The target is cell division protein ZapC from Idiomarina loihiensis.

Target sequence: MESESHWLWLFNTESGKLSVKLSDTDVFDTPYKPSQLVNIHFNEQMMDIEDATTFQIVSETLEAYPADKMPCAPQNAALNATAWCRFGRPQMPQSWHFQKSDISEWPLERRLCELNSGFDQGLFLILDTDDEFATCLLLSEGMQLSAIKSLRQYHVIKVTLNRLLPATVDLALSAQSNWGQQLA

Starting antibody Fv, numbered sequentially along each chain: VH: QVQLVQSGAEVKKPGASVKLSCKASGYTFTEYYINWVRQAPGKGLEWIARIYPGSGSTYYNEKFQGRATLTADKSTSTAYMQLSSLRSEDTAVYFCARGRPAYWLKGYFDYWGQGTTVTVSS VL: DIVMTQSPSSLSASVGDRVTITCKASQGISSYVAWYQQKPGKAPKALIYSASTLQSGVPDRFTGSGSGTDFTLTISSLQPEDFADYFCQQHNSYPLTFGGGTKVEIK

Here is the predicted structure of the unmutated complex.
Amino acid sequence: MESESHWLWLFNTESGKLSVKLSDTDVFDTPYKPSQLVNIHFNEQMMDIEDATTFQIVSETLEAYPADKMPCAPQNAALNATAWCRFGRPQMPQSWHFQKSDISEWPLERRLCELNSGFDQGLFLILDTDDEFATCLLLSEGMQLSAIKSLRQYHVIKVTLNRLLPATVDLALSAQSNWGQQLA
Amino acid sequence: QVQLVQSGAEVKKPGASVKLSCKASGYTFTEYYINWVRQAPGKGLEWIARIYPGSGSTYYNEKFQGRATLTADKSTSTAYMQLSSLRSEDTAVYFCARGRPAYWLKGYFDYWGQGTTVTVSS
Amino acid sequence: DIVMTQSPSSLSASVGDRVTITCKASQGISSYVAWYQQKPGKAPKALIYSASTLQSGVPDRFTGSGSGTDFTLTISSLQPEDFADYFCQQHNSYPLTFGGGTKVEIK
């Protein structure tokens, strides 16, 4: 991977677009609108070491999965996760879109989850959890939430922990390791 | 810049309790985790628990569940750990350590207090 | 609980030597490993997190590497101030656990 120390945050105040300049010829556009963002008072800004660390960890976490089991490129998910961690506006919970599960706590090592709207079930990257909530970034290409509402890839939603499901990719890997069906 | 200043040494008898303090400065206290780690004489490091002062959320190592209690006072930027039912095996240096707020780094400790020696003897 | 097995438990080295310390996790932990330095009577000092990211203010003669279960801390040219105890720590899952430590002594 090329050095993140040369990457720049770009914000175009006319278009409202937050992007990453990866090189002189490569710019990565995030899907976030200005209303979803904070601290965007710049034209160009260097990525700091915290941003680079987030990008590295998320990339490595996702690259550990077989490529045919992931609905996204790990680099793209990592860039959007880094952008949201740095500039994302704190979310109000929107758990009512999703069916409840039996989960009462979520182990730290489980970085992926799935959510089920009753219309669709999507794969998410967990950006944060506490005792009550999880902040989740959609990795699936899109997810229908209701008859009239959809969540687009890389968009972020906050839910109570009792909406989280174990990711199918994690259950498949666990089944290969002689572990039972109930893993923590 | 970042500083964690801990309370002074304690000598206790078995069965007693101790309450240790950790005063933070040089950063926004409510935005970072405070962890407690101990080191018995000549031994390695053992994680006890952590608290997020912003919400009061705690998580305990099962080994200490029921004996350790973490609290935080936002107005004084001070974290506390109370350890009850002390035994001679609890003789150790007790450290507080700052945890990063980033999800991927919650278990990493970037700054440590100077430690408080607790001695439990009959 | 994830067991972190650190080796060697001690080593003797001279100033200028290259020193390698290893740490093995009892299960896969991706790159969720930190390294700390501790001098006698002092608190641990953070060196590395996420297996290879250098903590601010730490000299670049310290390098970390590894992923999965096998991790290495390397000091490329040992300095007098580097004689200390070194600990690995996993930050993948609770409970957080530490390696048993490596004492680096002057030869």
């Amino acid at each position: 991977m090329e050095s993140e120390s040369h990457w720049l945050w770009l914000f175009n105040t006319e278009s409202g677009k937050l992007s990453v300049k990866l090189s002189d010829t490569d710019v990565f556009d995030t899907p976030y609108k200005p209303s979803q963002l904070v601290n965007i008072h710049f034209n160009e800004q260097m990525m700091d070491i915290e941003d680079a660390t987030t990008f590295q960890i998320v990339s490595e976490t996702l690259e550990a999965y077989p490529a045919d089991k992931m609905p996204c490129a790990p680099q793209n998910a990592a860039l959007n996760a880094t952008a949201w961690c740095r500039f994302g506006r704190p979310q109000m919970p929107q758990s009512w879109h999703f069916q409840k599960s039996d989960i009462s706590e979520w182990p730290l090592e489980r970085r992926l989850c799935e959510l089920n709207s009753g219309f669709d079930q999507g794969l998410f990257l967990i950006l944060d959890t506490d005792d009550e909530f999880a902040t989740c970034l959609l990795l699936s290409e899109g997810m229908q939430l209701s008859a009239i509402k959809s969540l687009r890839q890389y968009h972020v939603i906050k839910v109570t922990l009792n909406r989280l499901l174990p990711a199918t990719v994690d259950l498949a890997l666990s089944a290969q390791s002689n572990w039972g069906q109930q893993l923590a | 810049q970042v500083q964690l200043v801990q309370s002074g040494a304690e000598v206790k008898k078995p069965g007693a309790s101790v309450k240790l303090s950790c005063k933070a400065s040089g950063y926004t206290f409510t935005e970072y985790y405070i962890n407690w780690v101990r080191q018995a004489p000549g031994k390695g490091l053992e994680w006890i628990a952590r608290i997020y002062p912003g919400s009061g959320s705690t998580y305990y190592n099962e080994k200490f569940q029921g004996r350790a209690t973490l609290t935080a006072d936002k107005s004084t930027s001070t974290a506390y750990m109370q350890l009850s039912s002390l035994r001679s095996e609890d003789t150790a240096v007790y450290f507080c350590a700052r945890g990063r707020p980033a999800y991927w780094l919650k278990g990493y400790f970037d700054y440590w207090g100077q430690g408080t020696t607790v001695t439990v003897s009959s | 609980d994830i067991v972190m097995t650190q080796s060697p438990s001690s080593l003797s080295a001279s100033v200028g030597d290259r020193v390698t310390i290893t740490c093995k996790a009892s299960q896969g932990i991706s790159s969720y490993v930190a390294w700390y330095q501790q001098k006698p009577g002092k608190a641990p000092k953070a060196l590395i997190y996420s297996a290879s990211t250098l903590q601010s203010g730490v000299p670049d003669r310290f390098t970390g590497s590894g992923s999965g279960t096998d991790f290495t801390l390397t000091i490329s040219s040992l300095q007098p101030e580097d004689f200390a105890d070194y600990f690995c720590q996993q930050h993948n899952s609770y409970p957080l656990t530490f390696g048993g430590g490596t004492k680096v002594e002057i030869k």

All structures and binding outcomes here are computed predictions, not measurements.

## Variant 1: heavy-chain 65, 99 and 101

Lysine in place of heavy-chain Gln65, aspartate in place of Gly99 and glycine in place of Pro101 give worse predicted binding than the start, which remains the working design. None of these positions steadily touches the target before or after. Heavy-chain Arg50 even gains a salt bridge to target Asp131, so the contacts do not explain the decline.

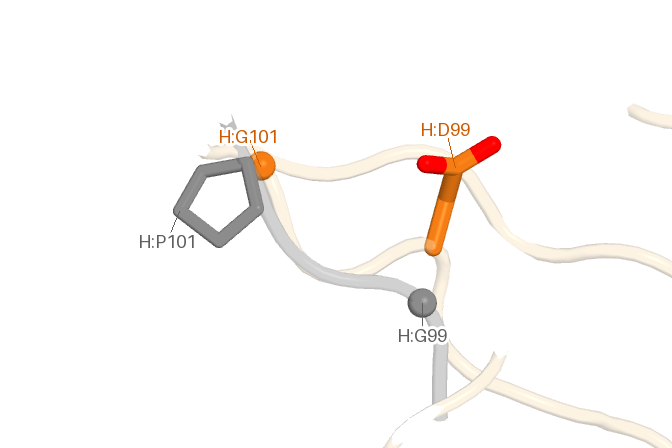
Heavy-chain Gly101 and Asp99, with old side chains gray and new ones orange; target residues, otherwise blue, are too distant to appear. These views use one predicted model apiece and draw its polar contacts as dashes; only those that persist from model to model count as bonds in the text.

## Variant 2: heavy-chain 31, 99 and 100

With arginine in place of heavy-chain Glu31, aspartate in place of Gly99 and threonine in place of Arg100, predicted affinity falls sharply. The antibody adopts a different pose, with its Arg31 against target Thr54 and Ile57. Position 100 trades a salt bridge to target Glu50 for contacts with Ile49 and Thr53. No single mutation can be blamed.

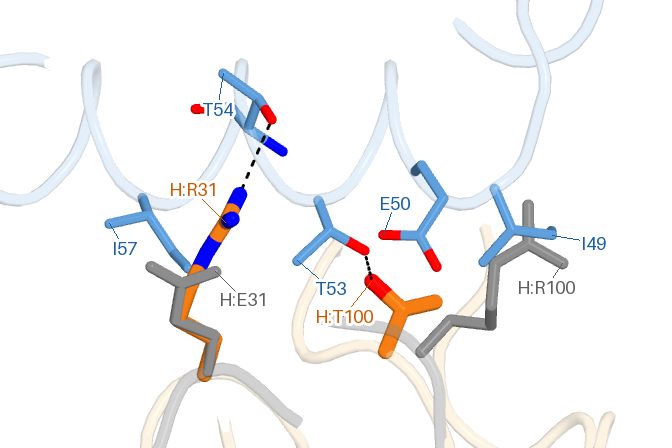
Heavy-chain Arg31 and Thr100 near target Ile49, Glu50, Thr53, Thr54 and Ile57, with the old binder overlaid on the new pose.

## Variant 3: light-chain 49, 50 and 93

Given serine in place of light-chain Tyr49, isoleucine in place of Ser50 and leucine in place of Ser93, the modelled interaction suffers badly. The original residues rest against target Thr53, Ile57 and Glu109, respectively. The variant cannot be placed reliably on the target, leaving no new contacts to interpret.

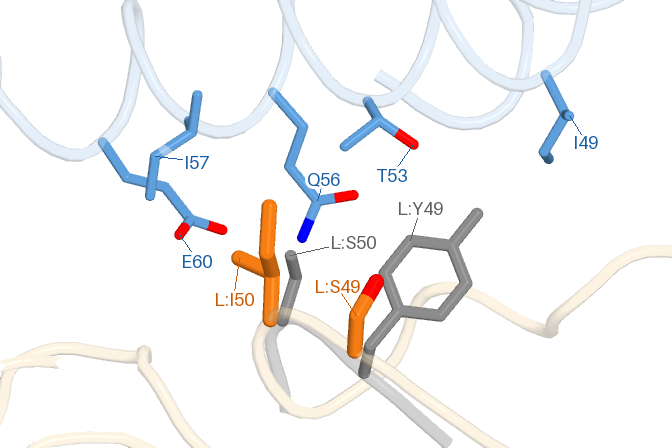
Light-chain Ile50 and Ser49 with target Ile49, Thr53, Gln56, Ile57 and Glu60.

## Variant 4: heavy-chain 65, 99 and 100

What lysine in place of heavy-chain Gln65, glutamate in place of Gly99 and threonine in place of Arg100 do to predicted binding is reduce it greatly. Of the original residues, only Arg100 engages the target, pairing with its Glu50. Losing that charge may contribute, but the new pose is too uncertain to tell.

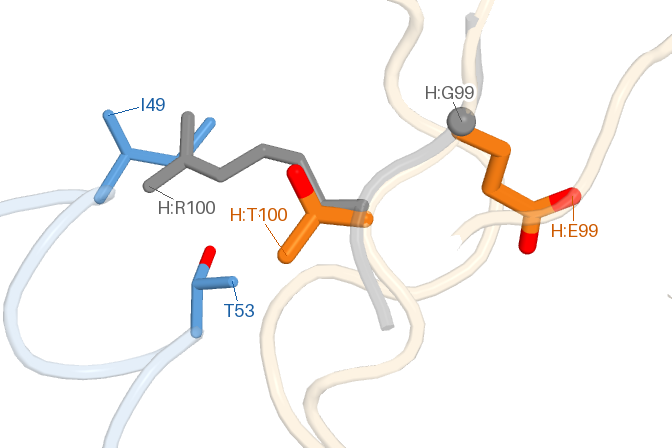
Heavy-chain Thr100 and Glu99 with target Ile49 and Thr53, the old binder overlaid on the new pose.

## Variant 5: heavy-chain 102

Under a single mutation, arginine in place of heavy-chain Ala102, predicted affinity moves upward. Alanine has no lasting contact, whereas arginine reaches target Cys85 and Asp128, forming a salt bridge and a backbone hydrogen bond with the latter. A long, positive side chain probably suits this acidic surface.

Heavy-chain Tyr33 also gains hydrogen bonds to target Thr129 and Asp131, while heavy-chain Tyr103 and Lys106 give up some contacts. This becomes the working design.

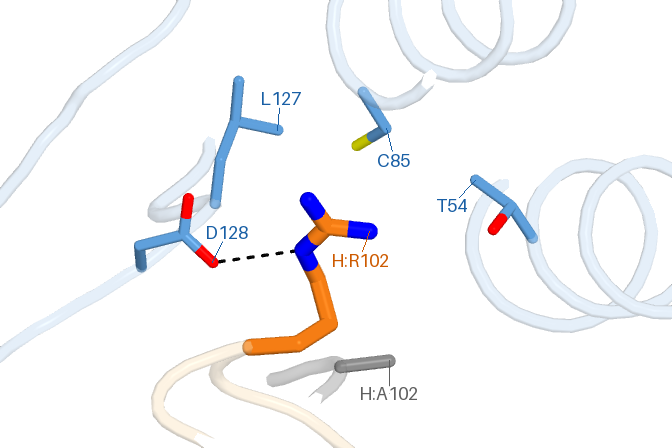
Arginine in place of heavy-chain Ala102, beside target Thr54, Cys85, Leu127 and Asp128.

## Variant 6: heavy-chain 102 again

Serine in place of heavy-chain Arg102 is predicted to bind worse than the working design. Short and neutral, serine only grazes target Glu50. The contacts with target Cys85 and Asp128 disappear, as do those heavy-chain Tyr33 had gained. This suggests that reach, charge or both matter here, and arginine stays.

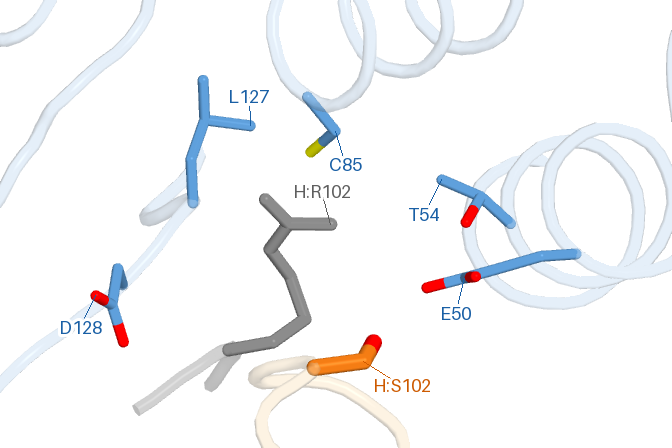
Serine in place of heavy-chain Arg102, with target Glu50, Thr54, Cys85, Leu127 and Asp128.

## Variant 7: heavy-chain 102, 106 and 108

With lysine in place of heavy-chain Arg102, arginine in place of Lys106 and tryptophan in place of Tyr108, computed affinity rises slightly. The positive charges change partners. Position 102 moves from target Asp128 to Glu50, while position 106 leaves target Asp131 to pair with Asp128 and hydrogen-bond to the Thr129 backbone. Heavy-chain position 108 makes no steady contact either way. All three mutations carry forward, their separate contributions unknown.

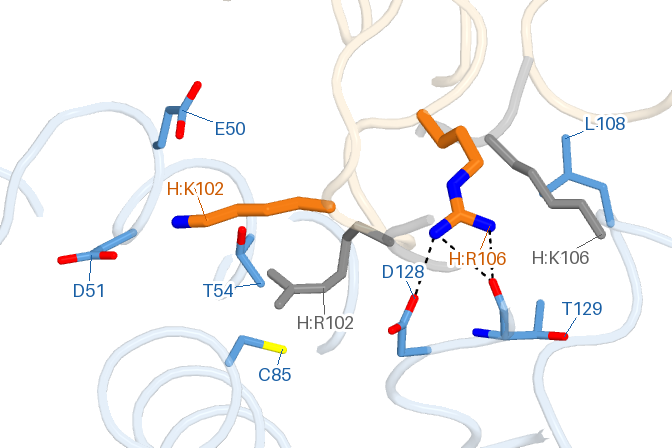
Heavy-chain Lys102 and Arg106 among target Glu50, Asp51, Leu108, Asp128 and Thr129.

## Variant 8: loops of both chains

The heavy chain takes lysine in place of Arg50, asparagine in place of Arg100 and arginine in place of Lys102; the light chain takes phenylalanine in place of Ser50 and isoleucine in place of Asn92. The predicted interaction is essentially unaffected, and the working design stands.

Heavy-chain positions 50 and 100 lose salt bridges to target Asp131 and Glu50. Heavy-chain Arg102 pairs with target Glu50 and Asp51 but approaches the like charge of Arg86. Light-chain Phe50 covers target Thr53 and Ile57, and light-chain position 92 shifts from target Arg111 to Glu109. Gains and losses may cancel.

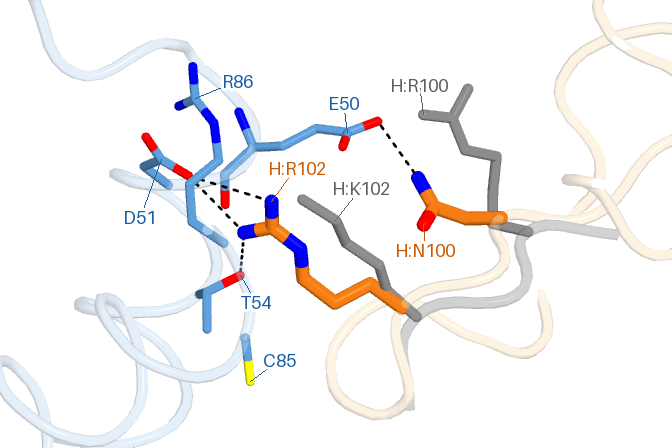
Heavy-chain Arg102 and Asn100 near target Glu50, Asp51, Thr54, Cys85 and Arg86.

## Variant 9: heavy-chain loops and light-chain 96

The mutations are asparagine in place of heavy-chain Tyr52, arginine in place of Ser55, aspartate in place of Gly99 and threonine in place of Arg100, plus tyrosine in place of light-chain Leu96. What they do to predicted binding is improve it, and all five join the working design.

Heavy-chain Arg55 forms salt bridges with target Asp130 and Glu132 and touches Phe133, while light-chain Tyr96 meets target Leu108. Neither position had a steady partner, so both are plausible contributors, though neither is isolated. Heavy-chain Asn52 and Thr100 only brush the target, and Asp99 makes no lasting contact. The Asp99 and Thr100 pair also appears in variant 2, so the salt bridge from position 100 is dispensable at least in this setting.

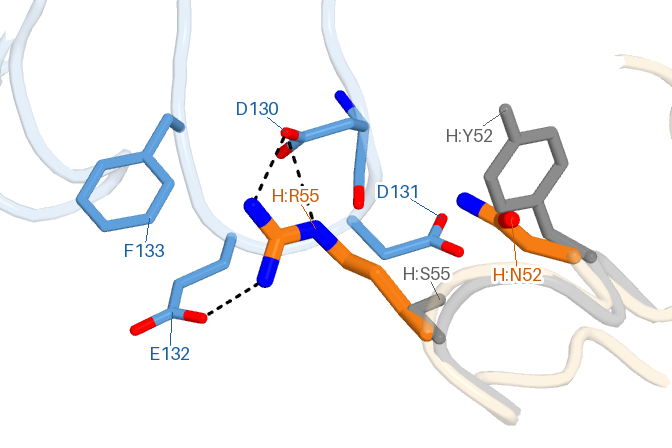
Heavy-chain Arg55 and Asn52 beside target Asp130, Asp131, Glu132 and Phe133.

## Variant 10: heavy-chain 55 and 104, light-chain 93

With asparagine in place of heavy-chain Arg55, phenylalanine in place of heavy-chain Trp104 and tyrosine in place of light-chain Ser93, expected affinity moves steeply downward. Asparagine loses the salt bridges to target Asp130 and Glu132. Phenylalanine still lies among target Ile57, Val58, Leu125 and Leu127, but it lacks tryptophan's ring NH and loses the hydrogen bond to the Ile126 backbone, along with contact with Thr61 and Arg111. Light-chain position 93 stays against target Glu109. Either heavy-chain mutation could account for the drop.

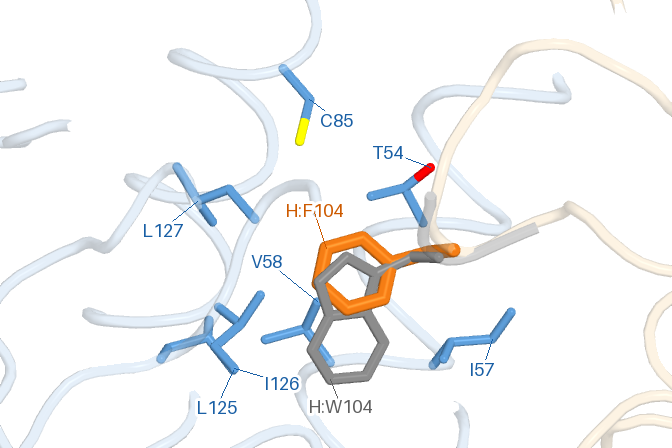
Phenylalanine in place of heavy-chain Trp104, among target Ile57, Val58, Leu125, Ile126 and Leu127.

## Variant 11: heavy-chain 33 and 52

Tryptophan in place of heavy-chain Tyr33 and tyrosine in place of Asn52 give far worse predicted binding than the working design. Both old residues skim the target loop around Asp130, and no trustworthy pose emerges for the variant. Crowding is possible, but earlier working designs tolerate Tyr52, so suspicion falls on tryptophan or the combination.

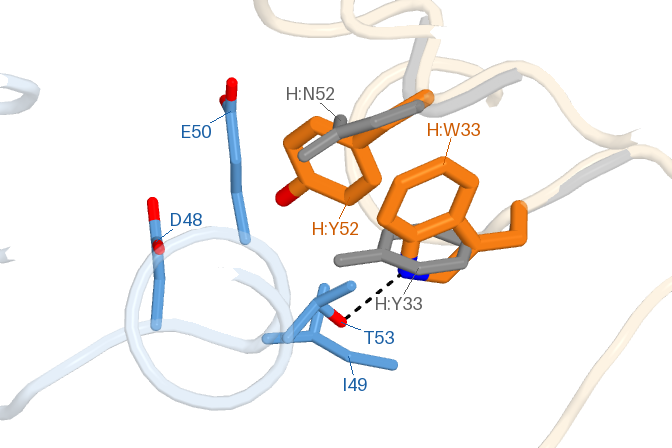
Heavy-chain Trp33 and Tyr52 with target Asp48, Ile49, Glu50 and Thr53, the old binder overlaid on the new pose.

## Variant 12: heavy-chain 52 and 102

With phenylalanine in place of heavy-chain Asn52 and arginine in place of Lys102, predicted affinity stays about where it was. Phenylalanine gives up only marginal contact with target Asp130 and Asp131. Arginine keeps lysine's salt bridges to target Glu50 and Asp51 and adds hydrogen bonds to Thr54 and the Glu50 backbone. The shared charge may matter more than these additions, and neither mutation is kept.

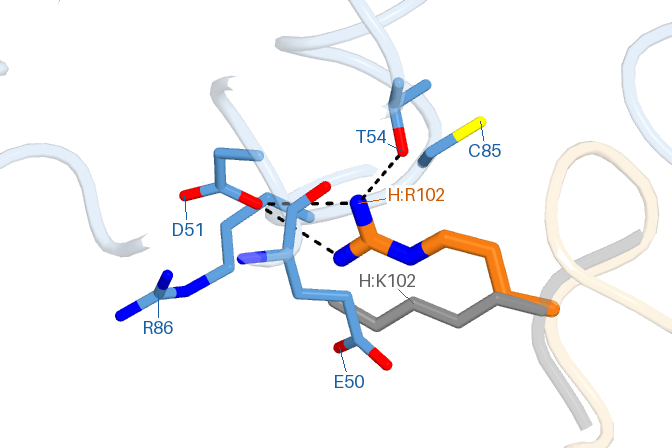
Arginine in place of heavy-chain Lys102, near target Glu50, Asp51, Thr54, Cys85 and Arg86.

## Variant 13: heavy-chain 52

Given lysine in place of heavy-chain Asn52, the modelled interaction benefits slightly, and the working design adopts it. Direct contacts do not explain this: lysine has no steady partner, and heavy-chain Arg55 loses its packing against target Asp130 and Phe133. Longer-range attraction to the acidic loop is one possibility.

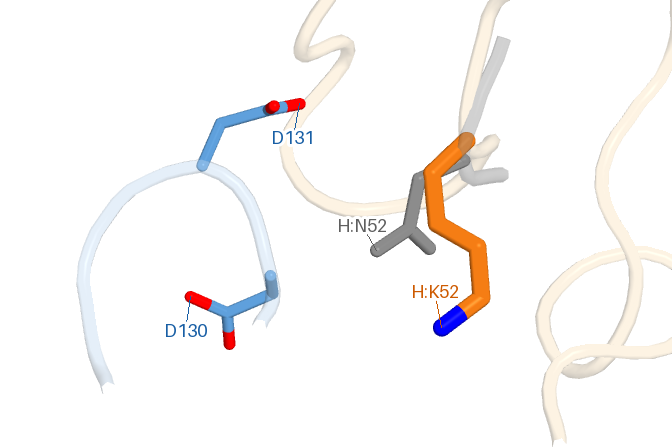
Lysine in place of heavy-chain Asn52, near target Asp130 and Asp131.

## Variant 14: heavy-chain 52 and 102 again

What glutamine in place of heavy-chain Lys52 and arginine in place of Lys102 do to predicted binding is essentially nothing, so both lysines stay. Position 52 still lacks a stable contact, and any benefit from its charge is apparently small or offset here. Arginine pairs with target Asp51 as well as Glu50, but sits near the positive Arg86.

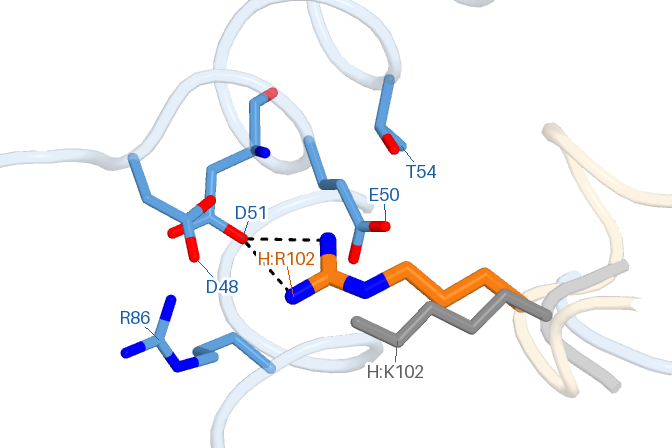
Arginine in place of heavy-chain Lys102, with target Asp48, Glu50, Asp51, Thr54 and Arg86.

## Variant 15: light-chain 92

With methionine in place of light-chain Asn92, computed affinity does not move appreciably. Asparagine lightly touches target Leu108, Glu109 and Arg111, whereas methionine settles against Glu109. Light-chain Gln27 and Gly28 gain hydrogen bonds to target Gln181 without evident benefit, and asparagine stays.

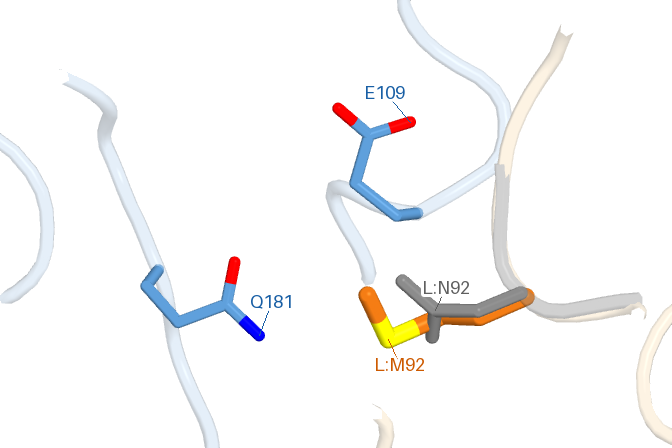
Methionine in place of light-chain Asn92, with target Glu109 and Gln181.

## What the predictions favor

The best design is variant 13, predicted to bind far better than the start. It carries heavy-chain Lys52, Arg55, Asp99, Thr100, Lys102, Arg106 and Trp108, with light-chain Tyr96.

Final sequence: VH: QVQLVQSGAEVKKPGASVKLSCKASGYTFTEYYINWVRQAPGKGLEWIARIKPGRGSTYYNEKFQGRATLTADKSTSTAYMQLSSLRSEDTAVYFCARDTPKYWLRGWFDYWGQGTTVTVSS VL: DIVMTQSPSSLSASVGDRVTITCKASQGISSYVAWYQQKPGKAPKALIYSASTLQSGVPDRFTGSGSGTDFTLTISSLQPEDFADYFCQQHNSYPYTFGGGTKVEIK

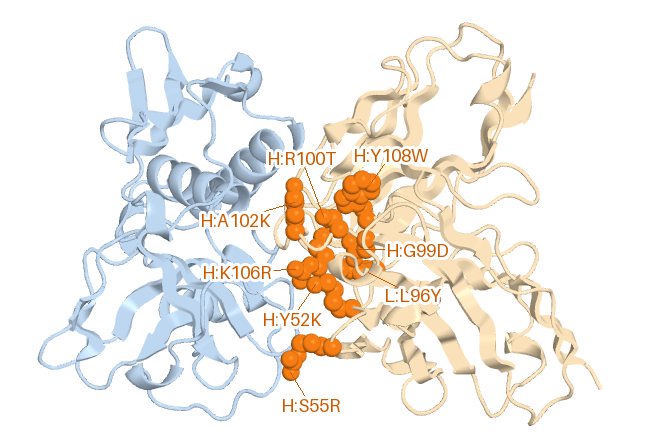
The final complex, with the target pale blue, the binder pale orange and side chains that differ from the start as orange spheres.

The predictions favor an aromatic center surrounded by long, positive side chains. Heavy-chain Tyr103 and Trp104 cover the target strand from Leu125 to Thr129, with the tryptophan also reaching the helix at Ile57 and Val58. Light-chain Tyr32 meets target Ile57 and Arg111, and light-chain Tyr94 and Tyr96 meet target Leu108.

Around them, heavy-chain Arg50, Arg55, Lys102 and Arg106 pair with target Asp131, Glu132, Glu50 and Asp128, respectively. The clearest evidence is at heavy-chain 102, where arginine outperforms alanine and serine, and lysine appears comparable in combinations.

The predictions disfavor a small, neutral residue there. Less certainly, since the mutations come in groups, they also disfavor replacing heavy-chain Arg55 and Trp104, enlarging heavy-chain 33 and 52 together, and jointly altering light-chain Tyr49, Ser50 and Ser93.